# Binding a nucleoside diphosphate kinase regulator with a nanobody: substitutions at the interface

The target is a nucleoside diphosphate kinase regulator from Cystobacterineae; the chain shown may be one domain of it.

Target sequence: MTTPNRILVTTENLERLSHLVEKLGNGRYADQVAQLEVELARAEVVPSSELPPDVVTMNSRVLFEVEGTGERRIVTLSWPNEANLDPSRVSVLAPVGIALLGLRPGDVFEYAVPGDHRRRLKVLQVIYQPESESRPTPPQAA

The binder is a nanobody (VHH) of 113 residues, numbered sequentially along the chain rather than by an antibody scheme.

Starting nanobody: QVQLQESGGGLVQPGGSLRLSCAASGTIIINPAMGWYRQAPGKERELVASILGEDDKKYAESVEGRFTISRDNVKNTLYLQMNSLKPEDTAMYYCRDDDFGSWGQGTQVTVSS

Structure prediction before any mutation:
Amino acid sequence: MTTPNRILVTTENLERLSHLVEKLGNGRYADQVAQLEVELARAEVVPSSELPPDVVTMNSRVLFEVEGTGERRIVTLSWPNEANLDPSRVSVLAPVGIALLGLRPGDVFEYAVPGDHRRRLKVLQVIYQPESESRPTPPQAA
Amino acid sequence: QVQLQESGGGLVQPGGSLRLSCAASGTIIINPAMGWYRQAPGKERELVASILGEDDKKYAESVEGRFTISRDNVKNTLYLQMNSLKPEDTAMYYCRDDDFGSWGQGTQVTVSS
């Protein structure tokens, strides 16, 4: 269960996530899709050009901490069909992935796992965000 | 992503015991939320046992007192000790990483006289 704070999602990503929800909503991923839909219903939608650079978005590389253990991990939040590209990727349909979407450093969120267990994560840093890399900057040396 | 491989299934007589193993690799956090699930033919998949951390274990009512979930954090291996097996325990048993939503391929347990 995500905290009551709103999350930020870009217009482009909301559209793609909505198509994903429609495509997978009647299949084996129905429970994950339902959880993602709840989070998207609470999202504040912004244009990609207005997304703050510290917001977790699709294909962000994120440092997070597991509360309780203090363990820190870096993952890339991925579309489901791309999550197998390397070990550091996590699908947006995974509980961790759903929980990370739209958060910022300092945000703590809690989600339920089966057996009435609850898990808490804390976002520490957004290491890479595609939307911030696409904004106009001084020309990059090639 | 987490990769999971189950083993230890087989044919056993009623009252017997089996120990299932699930080796995990890939993106693993310490004390992952994990569980064992089972699906009998024609039935829906059900949670059998789950574990979070060292001491937070839950069991389905039908197996409580007979099954024990445990794990070895050094080997990244999840276990299910199944004692006093009954014919109704016959099913395909699956390991799942509940944080990342990854499933193993399953291992068959058959309890038959």

Structures and binding effects alike are computed from models, and no experiment has tested them.

The modeled site combines strands carrying V66, E71, R73, V90, Y111, V113, H117 and R119 with loops that include P114 and G115. It is greasy in places and charged in others. In the starting nanobody, CDR1 (I28 to A33) lies along the strands, and CDR2 (S50, L52, D56, K58) covers H117 and G115. In CDR3, D98 sits against V113 and P114, D99 bonds with V96, Y111 and R119, and F100 rests on V90 and V96. Each round tests one or more substitutions on the reference, the best design so far.

## 1. I29L

The first substitution is in CDR1, where I29 of the starting nanobody packs against the target's V66. Leucine keeps the side chain hydrophobic but changes its shape. Predicted affinity increases, and I29L enters the reference. L29 still covers V66 and now also touches E71, so the likely benefit is a somewhat broader contact.

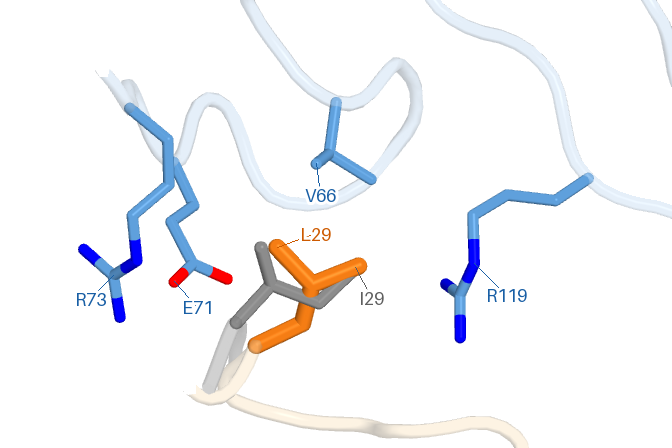
Close-up of I29L in CDR1, old side chain gray and new one orange, with target residues V66, E71, R73 and R119 in blue. Dashes in these pictures mark polar contacts in a single prediction; the text goes by what most predictions agree on, which may be fewer bonds.

## 2. S50Q

S50, in CDR2, makes only light contact with the target's P114, G115 and H117. Glutamine is also polar and uncharged, but longer. With it, predicted affinity decreases, and the reference keeps S50. The model gives no reliable placement for Q50, so its contacts cannot be read; the extra length may be hard to fit here.

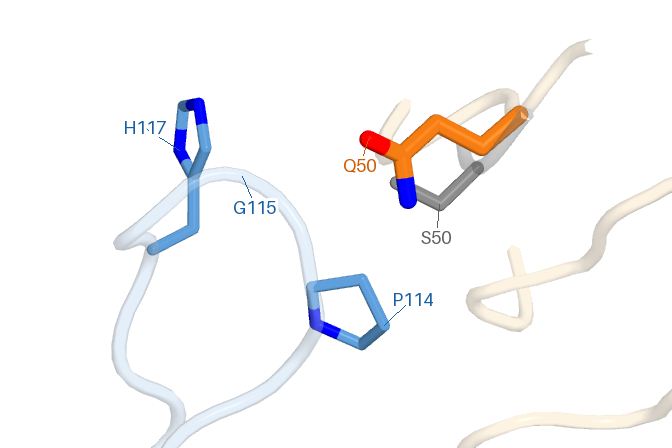
Close-up of S50Q, with target residues P114, G115 and H117.

## 3. T27S/D99L

T27, in CDR1, lies at the edge of the site, lightly touching R73 and P87. D99, in CDR3, does much more: its backbone bonds with that of V96, and its side chain hydrogen-bonds to Y111 and forms a salt bridge with R119. This round shortens the first and replaces the second with leucine. The pair sharply decreases predicted affinity and is not carried forward. Neither new residue has a dependable pose. Leucine has no charge to offer R119, a plausible cause, although the round does not separate the two substitutions.

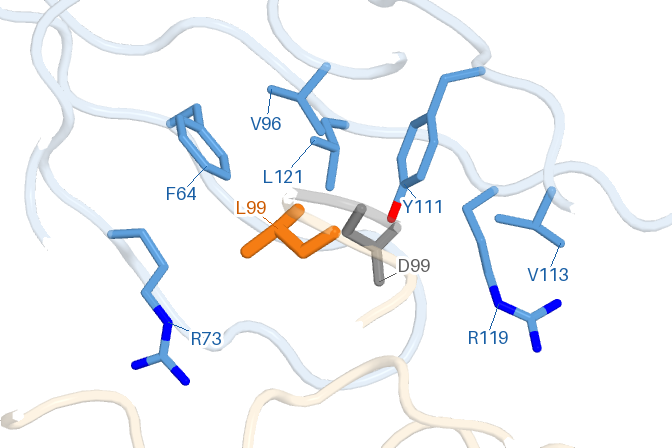
Close-up of D99L, with target residues F64, R73, V96, Y111, V113, R119 and L121.

## 4. P32N/D99E

Here D99, with the same bonds to V96, Y111 and R119, becomes glutamate, which keeps the negative charge on a longer side chain. Alongside it, P32 in CDR1, a light neighbor of R119, becomes asparagine. Again there is a large decrease in predicted affinity, and the reference stands. The new contacts are not confidently modeled. If D99E contributes, charge alone is not enough and length matters too, but P32N may share the blame.

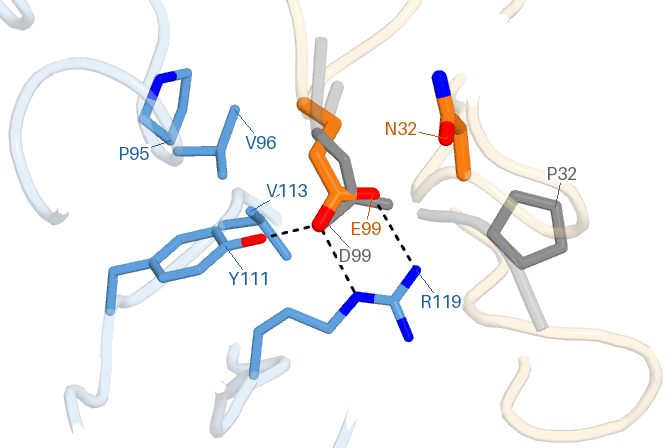
Close-up of P32N and D99E, with target residues P95, V96, Y111, V113 and R119.

## 5. L29S/S50I

Two loops change together: L29, which packs on V66 and E71, becomes the small, polar serine, while S50, beside P114, G115 and H117, becomes the bulkier, hydrophobic isoleucine. Predicted affinity decreases by a large margin, so both original residues stay. No trustworthy contacts emerge for either replacement. Serine offers V66 little hydrophobic surface, which may account for part of the loss; the share due to S50I is unknown.

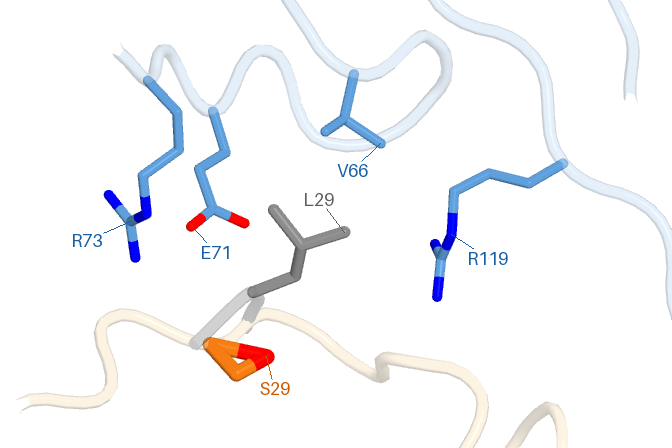
Close-up of L29S, the variant laid onto the earlier design's pose, with target residues V66, E71, R73 and R119.

## 6. G101R

G101, late in CDR3, has no side chain and only grazes the target's A94. Arginine adds both bulk and positive charge. The modeled result is a decrease in predicted affinity, and G101 remains. Where R101 would settle is uncertain, but a large side chain may simply be too much for a position this close to the target.

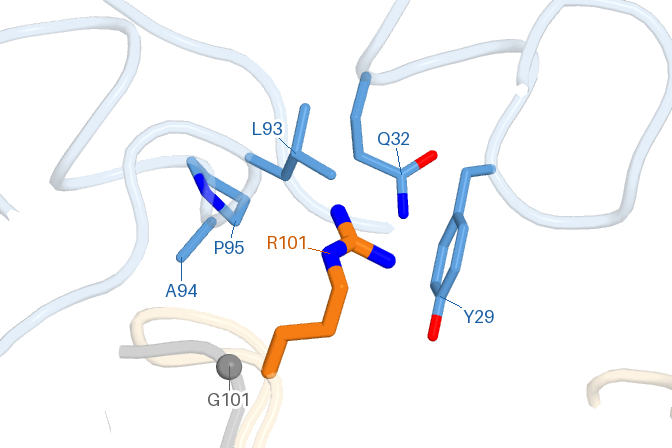
Close-up of G101R, with target residues Y29, Q32, L93, A94 and P95.

## 7. D98N/F100Y

Both substitutions fall in CDR3. D98 packs on P114; asparagine removes its charge at nearly the same size. F100 packs on F64, V90 and V96; tyrosine keeps the ring and adds a hydroxyl. Together they decrease predicted affinity, leaving the reference unchanged. N98 still packs on P114, while Y100 keeps only V90, and L29 gains contact with R73. The added polar group may suit this hydrophobic patch poorly, though the pair leaves the effect of D98N unresolved.

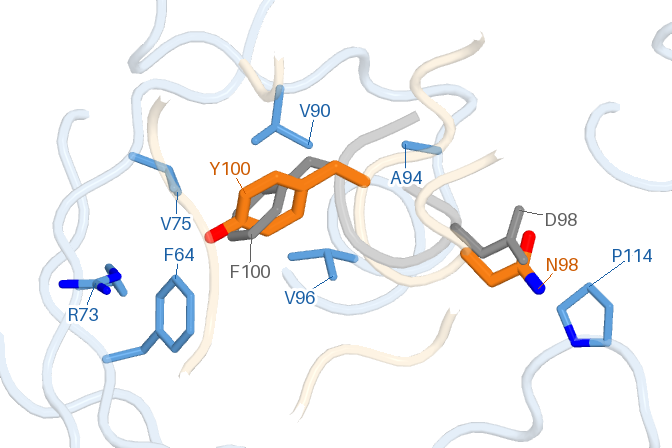
Close-up of D98N and F100Y, with target residues F64, R73, V75, V90, A94, V96 and P114.

## 8. S50K/D99I

Lysine at S50 puts a long, positive side chain near P114, G115 and H117. Isoleucine at D99 replaces the acid that hydrogen-bonds to Y111 and pairs with R119. Predicted affinity falls steeply, and neither substitution is kept. The model is unsure of both new side chains. Losing the charge opposite R119 is a reasonable explanation, but K50 could also contribute.

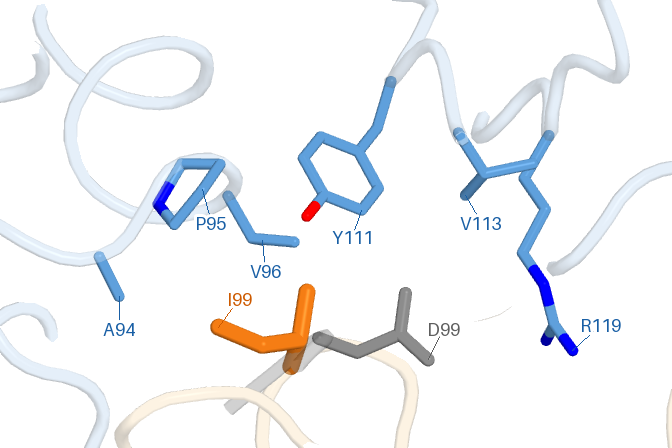
Close-up of D99I, with target residues A94, P95, V96, Y111, V113 and R119.

## 9. L29D

This round changes L29 alone, swapping the hydrophobic contact with V66 and E71 for a negatively charged side chain. A large decrease in predicted affinity follows, and L29 stays in the reference. D29 has no confident set of contacts. An acid is a poor match for V66 and would probably be repelled by E71.

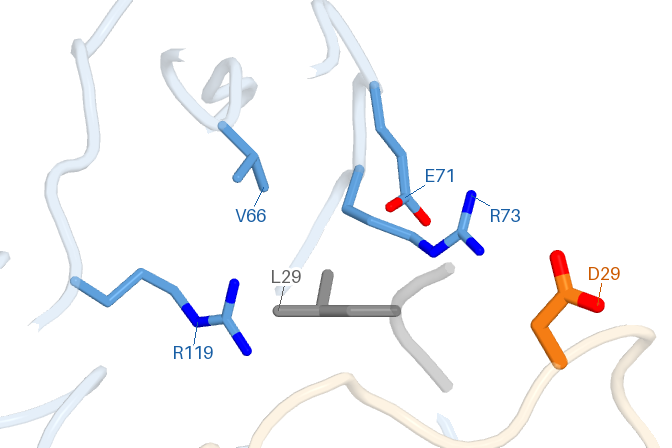
Close-up of L29D, the variant laid onto the earlier design's pose, with target residues V66, E71, R73 and R119.

## 10. I30S/D98E

I30, in CDR1, packs on E71 and also bonds to it through its backbone. Serine replaces its hydrophobic side chain with a small polar one. In CDR3, D98, packed on P114, becomes glutamate, one carbon longer. The pair increases predicted affinity, and both substitutions join the reference. S30 keeps the backbone bond and adds a hydrogen bond to E71; E98 still packs on P114. A polar side chain beside a charged residue is a likely advantage, but the round alone cannot assign the credit.

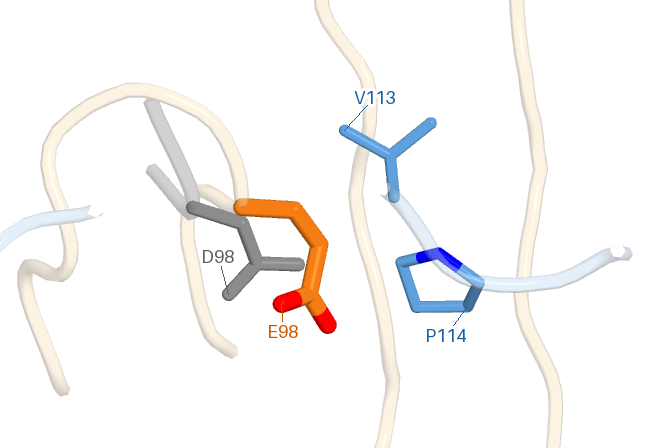
Close-up of D98E, with target residues V113 and P114.

## 11. K58Y/D99W

K58, in CDR2, packs on G115, and D99 still holds V96, Y111 and R119. Both become large aromatic residues. Predicted affinity decreases greatly, so the reference is retained. Neither aromatic side chain is placed with confidence. Tryptophan is bulky and cannot replace the acid's charge, which may explain much of the loss, with the role of K58Y left open.

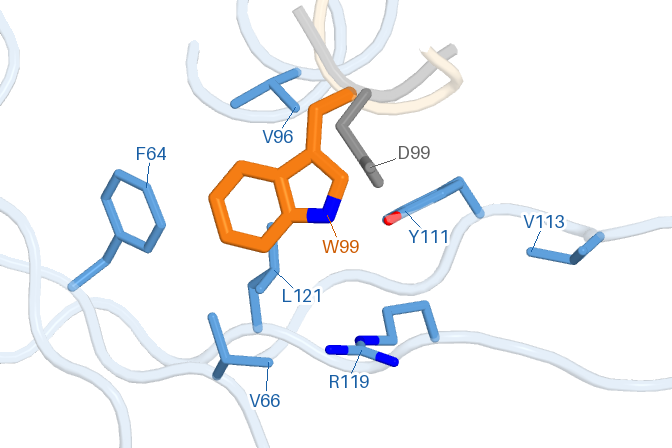
Close-up of D99W, with target residues F64, V66, V96, Y111, V113, R119 and L121.

## 12. E98D

E98, packed on P114, returns to the shorter aspartate while S30 stays. Predicted affinity is essentially unchanged, and the reference keeps E98. D98 also packs on P114, and L29 gains contact with E71. Either acid appears to serve here, which suggests that I30S accounts for most of the gain made when the two arrived together.

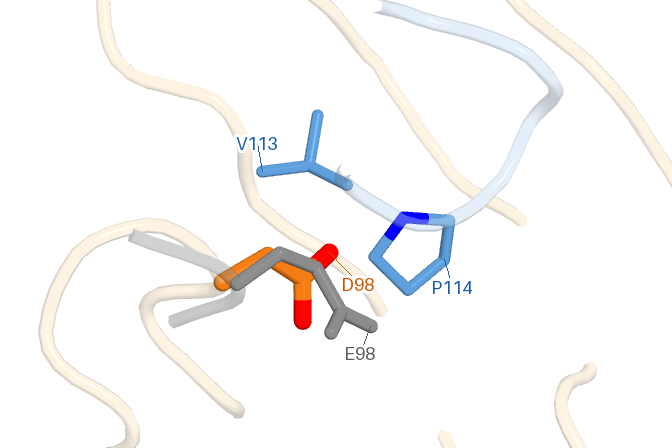
Close-up of E98D, with target residues V113 and P114.

## 13. S30R/E98D

The same return to aspartate is now joined by arginine at position 30, where S30 bonds to E71 through both backbone and side chain. Predicted affinity holds level, and neither substitution is adopted. R30 keeps the backbone bond and packs on E71, D98 touches V113 and P114, and L29 again reaches E71. Arginine's positive charge suits E71, which may offset the lost side-chain hydrogen bond.

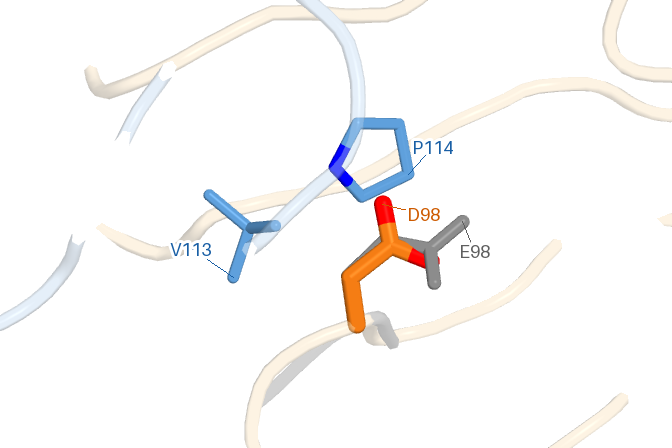
Close-up of E98D, with target residues V113 and P114.

## 14. D99P

Proline now replaces D99 with no accompanying substitution. The residue it displaces bonds with V96 through its backbone and with Y111 and R119 through its side chain. Predicted affinity drops sharply; D99 stays. No reliable contacts are modeled for P99. Proline lacks both the negative charge and the backbone hydrogen-bond donor of other residues, so the loss is unsurprising.

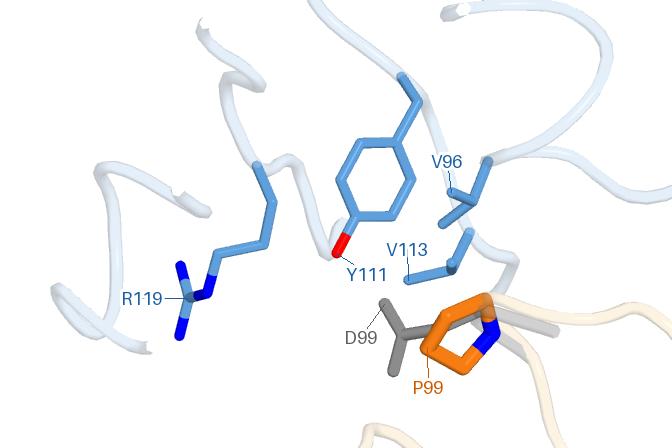
Close-up of D99P, with target residues V96, Y111, V113 and R119.

## 15. G26S/D55S

Neither G26, at the start of CDR1, nor D55, in CDR2, has a steady contact with the target. Both become serine. Predicted affinity increases, and the two serines are carried forward. They too make no steady contact; the only shift is at Q1, whose backbone bond moves from P87 to A83. The contacts do not explain the gain or show which serine matters.

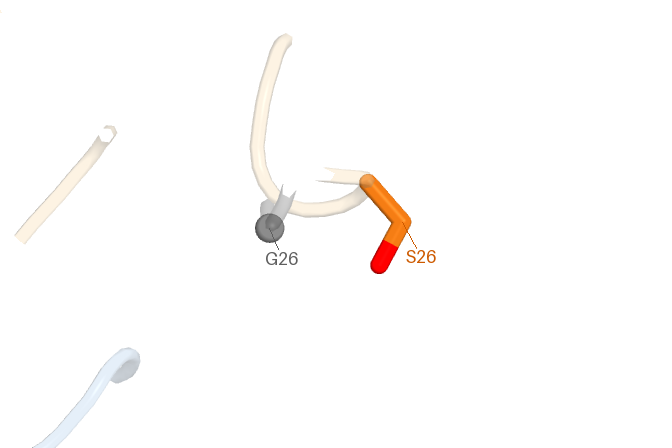
Close-up of G26S, with no target residue close enough to be drawn.

## 16. S50N/D99Y

S50, packed on P114, becomes asparagine, and D99, bonded to V96, Y111 and R119, becomes tyrosine. The outcome is a large decrease in predicted affinity, and the reference is untouched. Both new side chains lack a dependable pose. Tyrosine has a polar hydroxyl but no negative charge for R119, a probable weakness that the accompanying S50N prevents from being isolated.

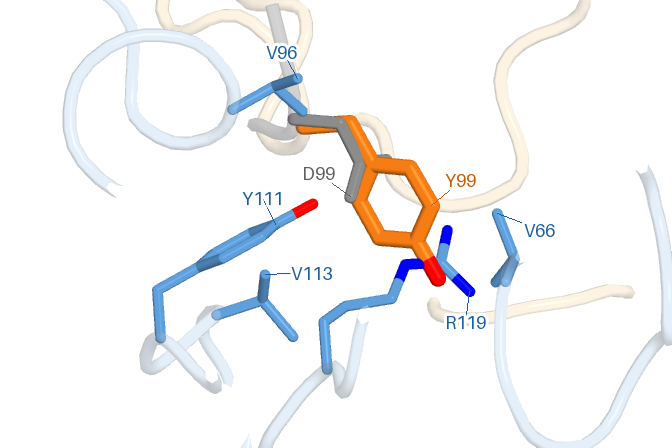
Close-up of D99Y, the variant laid onto the earlier design's pose, with target residues V66, V96, Y111, V113 and R119.

## 17. L29I/P32A

L29, now packed on V66 and R73, returns to isoleucine, and P32, lightly touching R119, becomes alanine. Predicted affinity decreases strongly, and both substitutions are dropped. Yet I29 still packs on V66 and R73, and A32 still brushes R119. The listed contacts therefore do not account for the loss, nor can it be divided between the two.

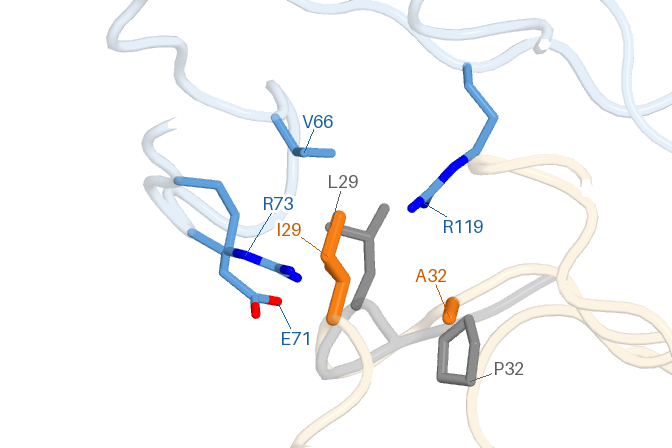
Close-up of L29I and P32A, with target residues V66, E71, R73 and R119.

## 18. L29R/P32E

Opposite charges enter CDR1: arginine replaces L29, which packs on V66 and R73, and glutamate replaces P32 near R119. Predicted affinity decreases by a wide margin, and the reference stays as it was. R29 forms a salt bridge with E71 but sits close to the like-charged R73, while E32 pairs with R73. F100 gains contact with R73, but backbone bonds from Q1, I28 and S30 disappear. The new ionic pairs probably do not repay the loss of those bonds and of leucine's contact with V66.

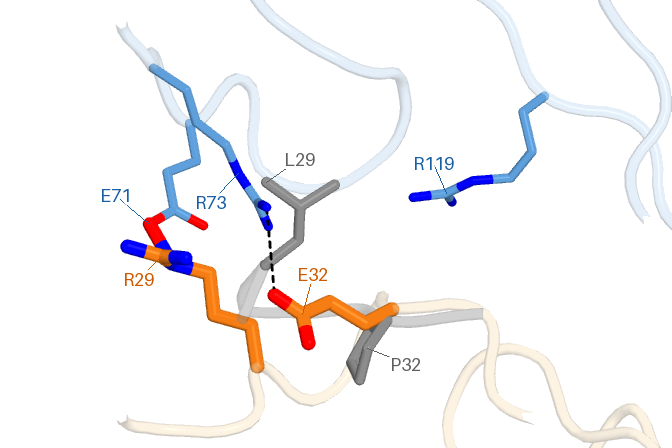
Close-up of L29R and P32E, the old binder laid onto the new pose, with target residues E71, R73 and R119.

## The final design

The best design overall is the reference from round 15, carrying G26S, I29L, I30S, D55S and D98E. Its predicted affinity is far higher than that of the starting nanobody.

Final nanobody: QVQLQESGGGLVQPGGSLRLSCAASSTILSNPAMGWYRQAPGKERELVASILGESDKKYAESVEGRFTISRDNVKNTLYLQMNSLKPEDTAMYYCRDEDFGSWGQGTQVTVSS

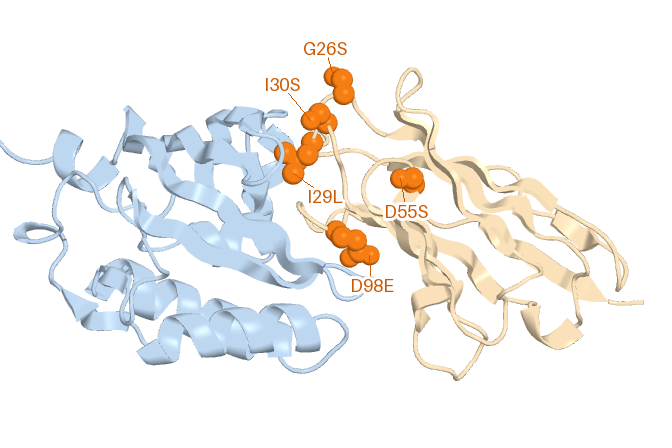
The whole final complex, target pale blue and binder pale orange, with side chains that differ from the start as orange spheres.

## What this target wants from a binder

The predictions most clearly favor aspartate at position 99, facing Y111 and R119. Proline alone costs a great deal there, and leucine, glutamate, isoleucine, tryptophan and tyrosine all fail in company with other substitutions. Position 29 favors leucine against V66: isoleucine is modeled as weaker, aspartate alone is very damaging, and serine and arginine fare badly in pairs.

Beside E71, position 30 favors a polar or positively charged side chain, with serine and arginine about equal. Position 98 accepts either acid against P114. At position 100, phenylalanine suits the hydrophobic patch around V90 and V96; tyrosine is doubtful, having been tested only with D98N.

Small residues are the safer choice at positions 50 and 101, where glutamine and arginine, respectively, lower predicted affinity on their own. P32 is best left alone, although each of its replacements came with another substitution. Serines at 26 and 55 are favored as a pair, for reasons the contacts do not reveal. Above all, the predictions advise against giving up the acid opposite R119 or placing an acid against V66.